Tuning a nanobody against a Planctomycetota nucleotidyl transferase domain protein

The target is a polymerase nucleotidyl transferase domain-containing protein from Planctomycetota: MPPLTEYKLLPEGVCTLTLAQVERLFGSFQRSDRRVKLYQQLSEYVTELRQAKLNVSLIVNGSFVMPAVDDPEDIDLILVLPRDWDSQADVRPFEYNLLSKRAIKRKYGFDVFVVRDGSPEEREWIAFFTQINVKWCQPPHDLPIDCKKGLVRITL

The starting binder is a 120-residue nanobody: EVQLVESGGGLVQPGGSLRLSCTTSTSLSDIDKMGWYRQAPGKQRELVASIIRNGSTRYADSMKGRFTISRDNARNTVFLEMNNLTTEDTAVYYCNAKIAGNGILGTDYWGQGTQVTVSS

A model of the two together, with the target as the first chain:
């Protein structure tokens, strides 16, 4: 894992981590059990994606990937489909259950934003989540207004 | 077919304020991201502000502190409050929505735009 910045953030960019590394860095108990619960939900989702052998990856975002935040609100995911995903084909039932924003929200509580690998949409969503929410620029956090953070990719 | 209708543009003096509205034909809870973009004469379209499904907002660096994006889910409306306007804010402002028709991959929809003119 790349070292944190002076603001205790991941450096700008998308770094690839294993699920075990995500657990150690972001999913461990600190001053609350919130991170443990969020990690358990993420681990369950990743396990189902692996069992389905979908050729996808996840980019993990939000305050969950900000190590200094003791009590992150939730996990936001960019779900990256293969570049050659056939958007014209009918969605099979197991694909709907694992890839649709409604099904994922219902089962795991995650907000998911789906893109194709290498698409303009992927870059737009990465740029969105690379920016710090303005609330972290206010007291007591006081991050610089133009502060950026890194994101975490989990490959399956 | 999703429709986006902007309103609230007009002529305003420097230092003034405007509020733009964008009303959608689709529930905001079903939209992945709503955004305001602007295009000044001779310039490329640029992002101003965006709001995603869970309510998180983002702003272009030059807009922070002056512009506020918000939404009213009951009215299917997204707002852009613009304060301390200068002549450099003169542009056509467009509403954008990213919506996944099949629940997986989204498509962008655009409004027709509303003119904002800042002039003394």
């Amino acid at each position: 894992m790349p070292p944190l910045t002076e603001y205790k953030l991941l450096p700008e960019g998308v770094c690839t981590l294993t699920l075990a590394q995500v657990e150690r860095l972001f999913g461990s108990f600190q001053r609350s059990d919130r991170r443990v619960k969020l990690y358990q939900q993420l681990s369950e989702y990743v396990t189902e994606l692996r069992q389905a052998k979908l050729n996808v990856s996840l980019i993990v975002n939000g305050s969950f990937v900000m190590p200094a935040v003791d009590d992150p609100e939730d996990i936001d995911l960019i779900l990256v489909l293969p570049r050659d995903w056939d958007s014209q084909a009918d969605v099979r039932p197991f694909e709907y259950n694992l890839l649709s924003k409604r099904a994922i929200k219902r089962k795991y509580g995650f907000d998911v934003f789906v893109v194709r690998d290498g698409s303009p949409e992927e870059r737009e969503w990465i740029a969105f989540f690379t920016q710090i929410n303005v609330k972290w620029c206010q007291p007591p956090h006081d991050l610089p207004i133009d502060c950026k953070k890194g994101l975490v990719r989990i490959t399956l | 077919e999703v429709q986006l209708v902007e309103s609230g543009g007009g002529l305003v003096q420097p230092g003034g304020s405007l509020r733009l509205s964008c009303t959608t034909s689709t529930s905001l809870s079903d939209i992945d991201k709503m955004g305001w973009y602007r295009q000044a004469p001779g310039k490329q379209r640029e992002l101003v502000a965006s709001i995603i499904r869970n309510g998180s907002t983002r702003y272009a660096d030059s807009m922070k502190g002056r512009f506020t994006i918000s939404r009213d889910n009951a009215r299917n409306t997204v707002f852009l409050e613009m304060n301390n306007l200068t002549t450099e804010d003169t542009a056509v402002y467009y509403c954008n929505a990213k919506i996944a028709g099949n629940g997986i991959l989204g498509t962008d929809y655009w409004g027709q735009g509303t003119q904002v003119t800042v002039s003394s």

Residues are numbered sequentially along each chain, without an antibody numbering scheme. Every structure and binding outcome here is computed rather than measured.

The site on the target includes a strand running from F113 to R116, a helix carrying acidic E121 and E124 alongside aromatic W125 and F128, and a positively charged K101 on another helical stretch. At the start, the binder's CDR1 loop forms a salt bridge from D32 to target K101. CDR2 sets I52 among the aromatic rings, and CDR3 lays I104 and L105 against the strand. Each variant is built from and compared with the working design, the best one so far.

The first variant combines D30→G in CDR1 with A100→K in CDR3, and it is predicted to be a far weaker binder. Originally, the backbone of D30 hydrogen bonds to target K101, and A100 grazes the same lysine. The variant has no reliable modelled placement on the target. Repulsion between the lysines is plausible, but the effects of the swaps cannot be separated.

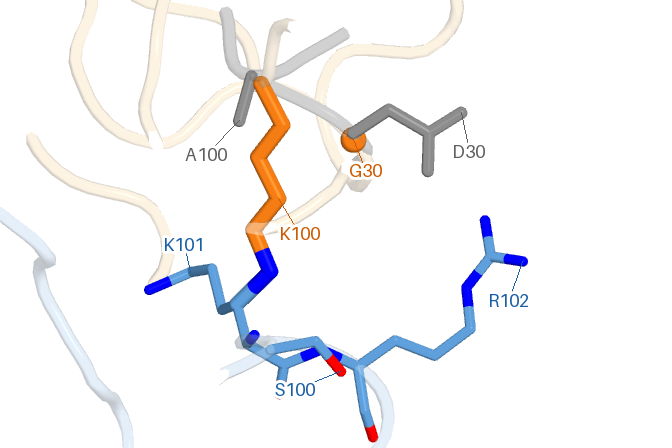
D30→G and A100→K near target S100, K101 and R102, with old side chains in gray, new ones in orange and target residues in blue. Here and below, any dashes link polar atoms that lie close in one sampled model; the description keeps to bonds found in a majority of the models.

Swapping in A100→G alone is expected to leave the binder much weaker. Again the complex cannot be modelled with confidence. Glycine removes just a methyl group but frees the backbone, so alanine may matter more for the shape of CDR3 than its slight contact with target K101 suggests.

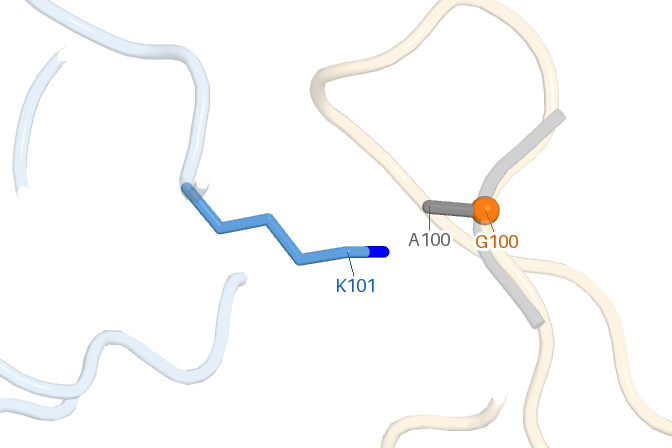
A100→G beside target K101.

Introduced into CDR3, G106→Q is a predicted improvement for binding. The glycine has no lasting contact with the target, whereas glutamine lies against target W125 and hydrogen bonds to it. A side chain with a flexible stem and a polar tip seems to suit tryptophan, which offers both a broad ring and an NH group. This becomes the working design.

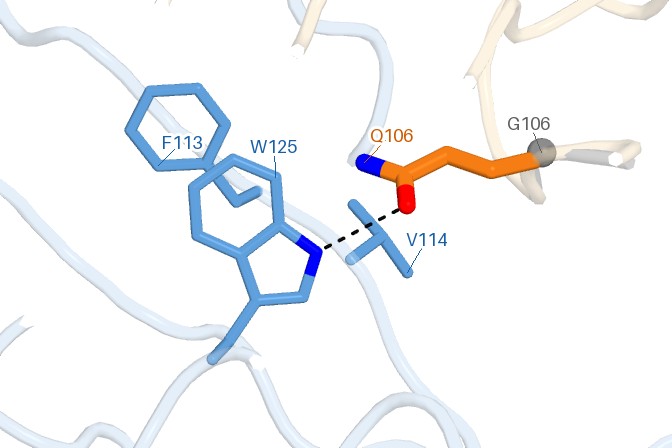
G106→Q with target F113, V114 and W125.

The variant with R53→Y in CDR2 and L105→K in CDR3 is computed to bind about as well as the working design. R53 forms a salt bridge with target D111 but sits near the like charge of K101. Tyrosine instead hydrogen bonds to target D76 and meets F113, W125 and F129. Meanwhile, the lysine gives up leucine's hold on target L81, W85, V114 and V115, and the binder shifts position. Gains and losses may cancel, and neither swap is kept.

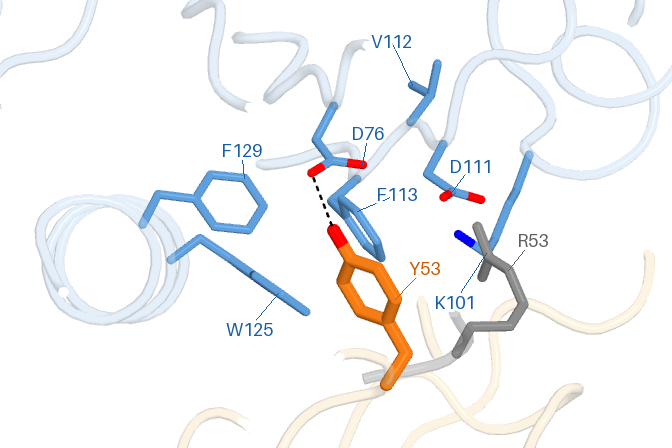
R53→Y among target D76, K101, D111, F113, W125 and F129.

Making the swap T107→V in CDR3 should, by prediction, weaken binding. Neither side chain steadily touches the target, so direct contacts do not explain this. The effect may be indirect: in CDR2, I52 loses target F129, and R58 loses its hydrogen bond to the backbone of target F128. Threonine stays.

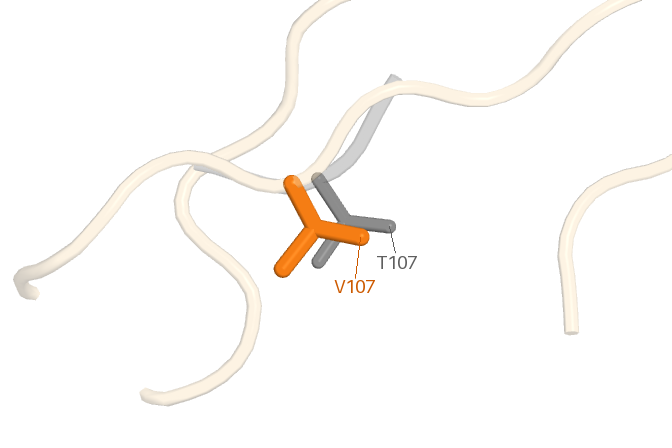
T107→V, with no target residue close enough to draw.

Together in CDR2, I52→T and N54→S are a large setback for predicted binding. I52 nestles among target F113, W125, F128 and F129, while the smaller, more polar threonine reaches only F128. Serine also drops the hydrogen bond from N54 to target D76. Poorer coverage of the aromatic patch is a likely cause, though neither swap is tested alone.

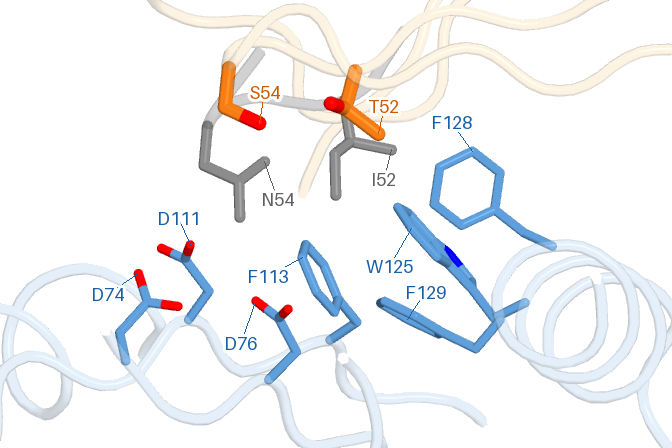
I52→T and N54→S with target D76, F113, W125, F128 and F129.

The variant carrying D32→Q and K33→R in CDR1 is modelled as the weaker binder. Arginine rests on target W125 as lysine does. Glutamine stays against target K101 and F113 and adds a hydrogen bond to the V112 backbone, but it cannot form aspartate's salt bridge with K101. The lost charge is the more obvious suspect in this pair.

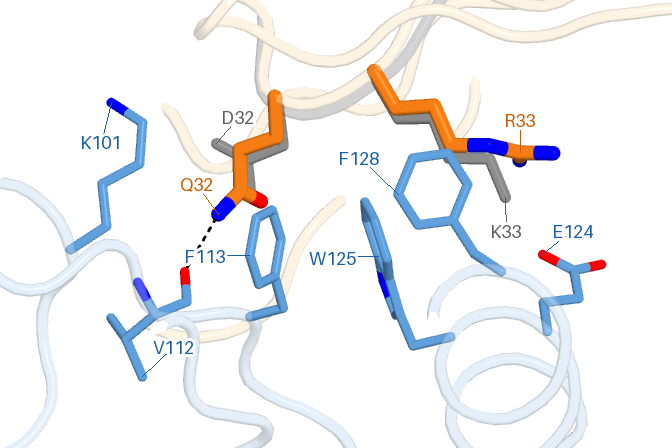
D32→Q and K33→R near target K101, V112, F113 and W125.

Swapping in A100→L in CDR3 leaves a far weaker binder in the prediction. Leucine makes fuller contact with target K101 than alanine does, while the backbone of binder D30 loses its hydrogen bond to that lysine. These changes hardly explain so large a drop. Since glycine also fares badly, the loop may need something close to alanine's size.

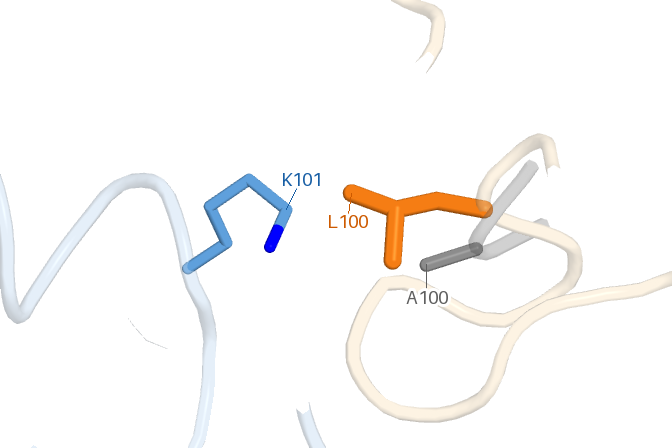
A100→L beside target K101.

On its own, D32→T in CDR1 is a major setback for computed binding. Threonine touches target F113 and W125 but gives up the salt bridge to K101, and binder Q106 loses its hydrogen bond to W125. A new salt bridge from binder K33 to target E124 does not rescue the variant. This strengthens the case for a negative charge at position 32.

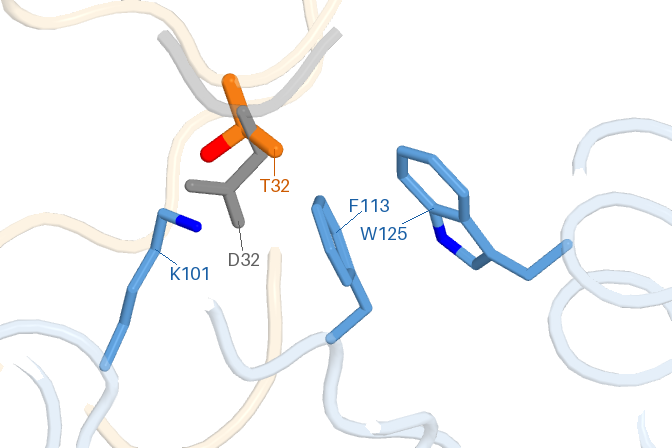
D32→T with target K101, F113 and W125.

The variant pairing D32→Y in CDR1 with T57→I in CDR2 is predicted to bind much more weakly. Tyrosine still lies against target K101 and F113, without the salt bridge, and position 57 only skims the target before and after. The isoleucine may contribute, but the missing charge is common to the glutamine, threonine and tyrosine variants. D32 stays.

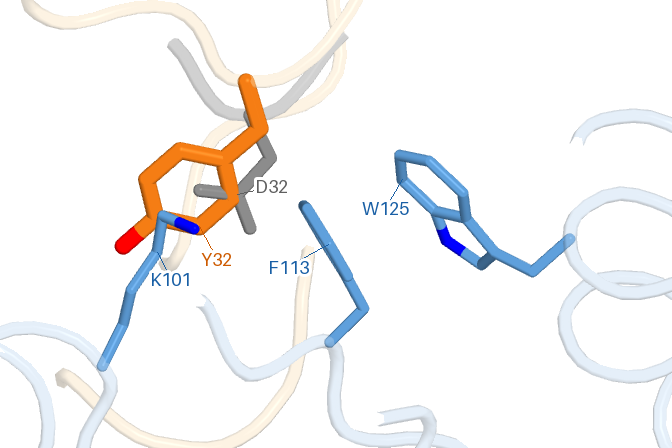
D32→Y with target K101, F113 and W125.

Putting L105→Y into CDR3 is expected to give about an equally good binder. Leucine contacts target L81, W85, V114 and V115, while tyrosine leans on W85 and S87 and hydrogen bonds to W85. Binder K33 and Y37 also gain polar contacts with target E124. The trade appears even, and leucine is retained.

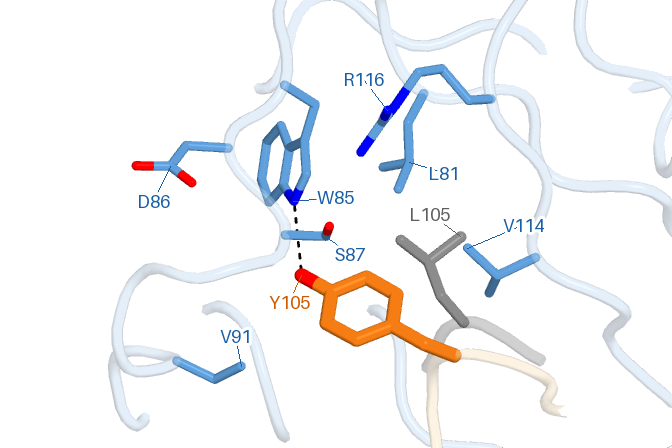
L105→Y among target L81, W85, S87 and V114.

In CDR2, R53→S is a roughly neutral change for predicted binding. Serine makes no lasting target contact, so the attraction to target D111 and the repulsion from target K101 both disappear, perhaps offsetting each other. Binder R58 also loses hydrogen bonds to the target backbone with little apparent net cost. The swap is not kept.

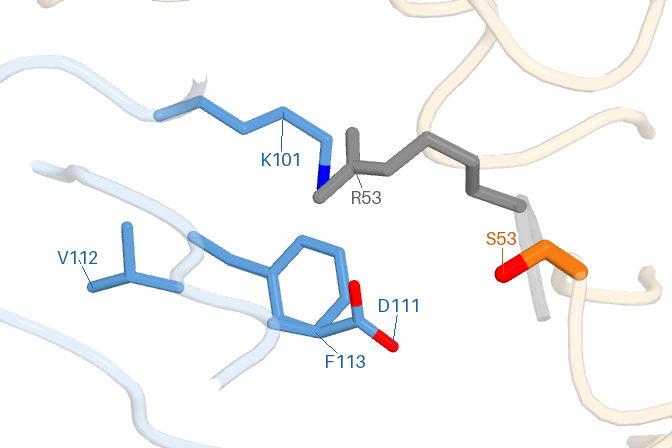
R53→S near target K101, D111, V112 and F113.

The K33→M variant, altered in CDR1, is the stronger binder by prediction. Lysine touches target W125, whereas methionine spans both W125 and F128. A flexible, uncharged side chain probably suits this aromatic surface better. Other contacts rearrange, and the backbone hydrogen bond from binder D30 disappears, suggesting that it is dispensable. M33 joins Q106 in the working design.

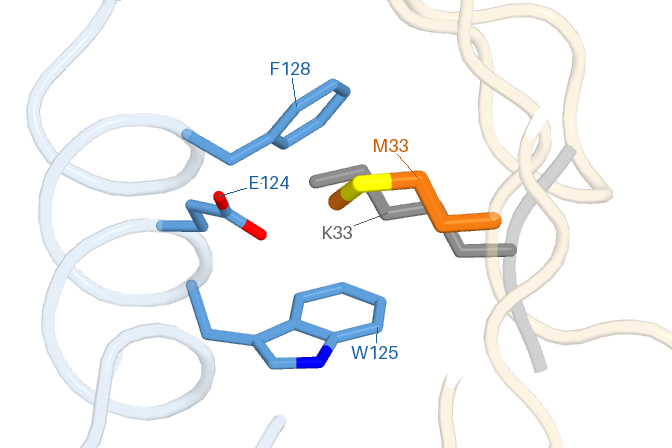
K33→M with target E124, W125 and F128.

Swapping in S56→D in CDR2 leaves modelled binding about the same. Both side chains sit against target F128 and hydrogen bond to N133, so the added charge seems to bring nothing new. Serine stays.

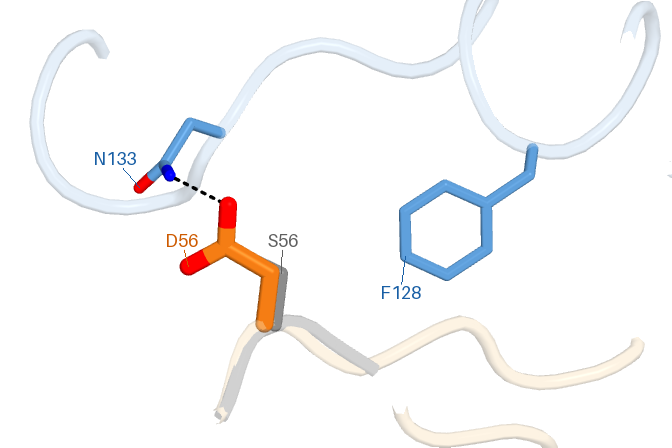
S56→D beside target F128 and N133.

Introduced together into CDR3, G101→K and D108→S improve predicted binding. The binder's position 101 has no steady target contact as either residue. D108, however, sits close to the like charges of target E121 and E124, and serine replaces that repulsion with a hydrogen bond to E121. That is the likelier explanation, although no variant isolates it. Both swaps enter the working design.

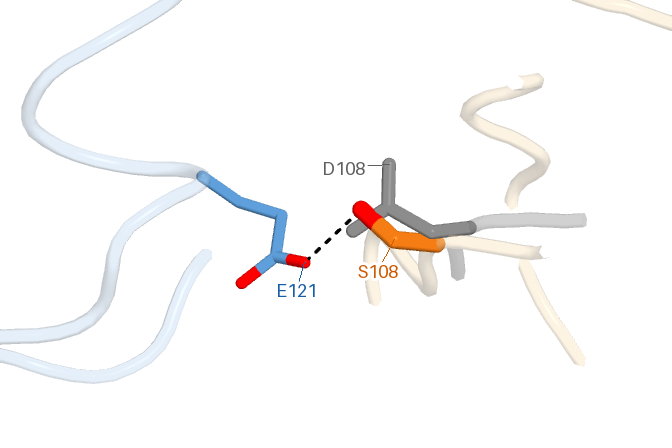
D108→S beside target E121.

The variant with R58→K in CDR2 and G103→F in CDR3 is computed to be far weaker at binding. Lysine keeps arginine's contacts with target F128 and Q131 but loses A127. Phenylalanine touches target S100, while glycine's backbone hydrogen bond to the backbone of target K101 is gone, and binder L105 slips off target V114. The loop may need glycine's flexibility here, though either swap could contribute. Neither is kept.

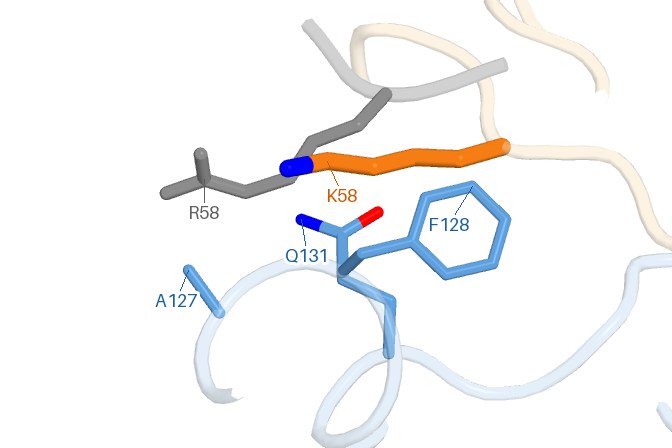
R58→K with target A127, F128 and Q131.

The best design overall carries K33→M, G101→K, G106→Q and D108→S. It has a confidently modelled interface and is predicted to bind far better than the start: EVQLVESGGGLVQPGGSLRLSCTTSTSLSDIDMMGWYRQAPGKQRELVASIIRNGSTRYADSMKGRFTISRDNARNTVFLEMNNLTTEDTAVYYCNAKIAKNGILQTSYWGQGTQVTVSS

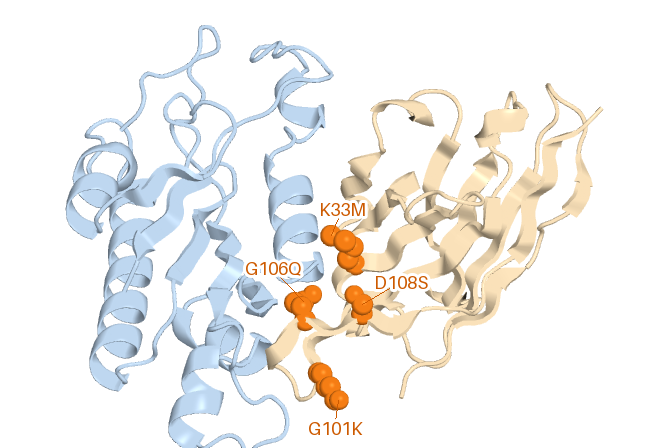
The whole final complex, with the target in pale blue, the binder in pale orange and the side chains that differ from the start as orange spheres.

Against this target, the predictions favor hydrophobic cover for W125 and F128, supplied by binder M33 and I52, with S56 and R58 alongside. They also favor a CDR3 that follows the target strand. Binder I104 fills a largely hydrophobic patch around target V91, Y96, L99 and V114, and L105 continues along the strand. Binder Q106 hydrogen bonds to target W125 and, in the final model, pairs its backbone with that of V114.

Charge preferences are local. The predictions favor aspartate at binder position 32, facing target K101. Near target E121 and E124, the best design uses positive K98 and neutral hydrogen bonders, Y37 and S108. Binder positions 53, 56 and 105 tolerate some change without a predicted gain.

The changes to avoid are removing the charge at binder position 32, shrinking or enlarging A100, and replacing T107 with valine. On the less certain evidence of paired swaps, the predictions also favor keeping I52, N54, R58 and G103, and leaving position 108 free of negative charge.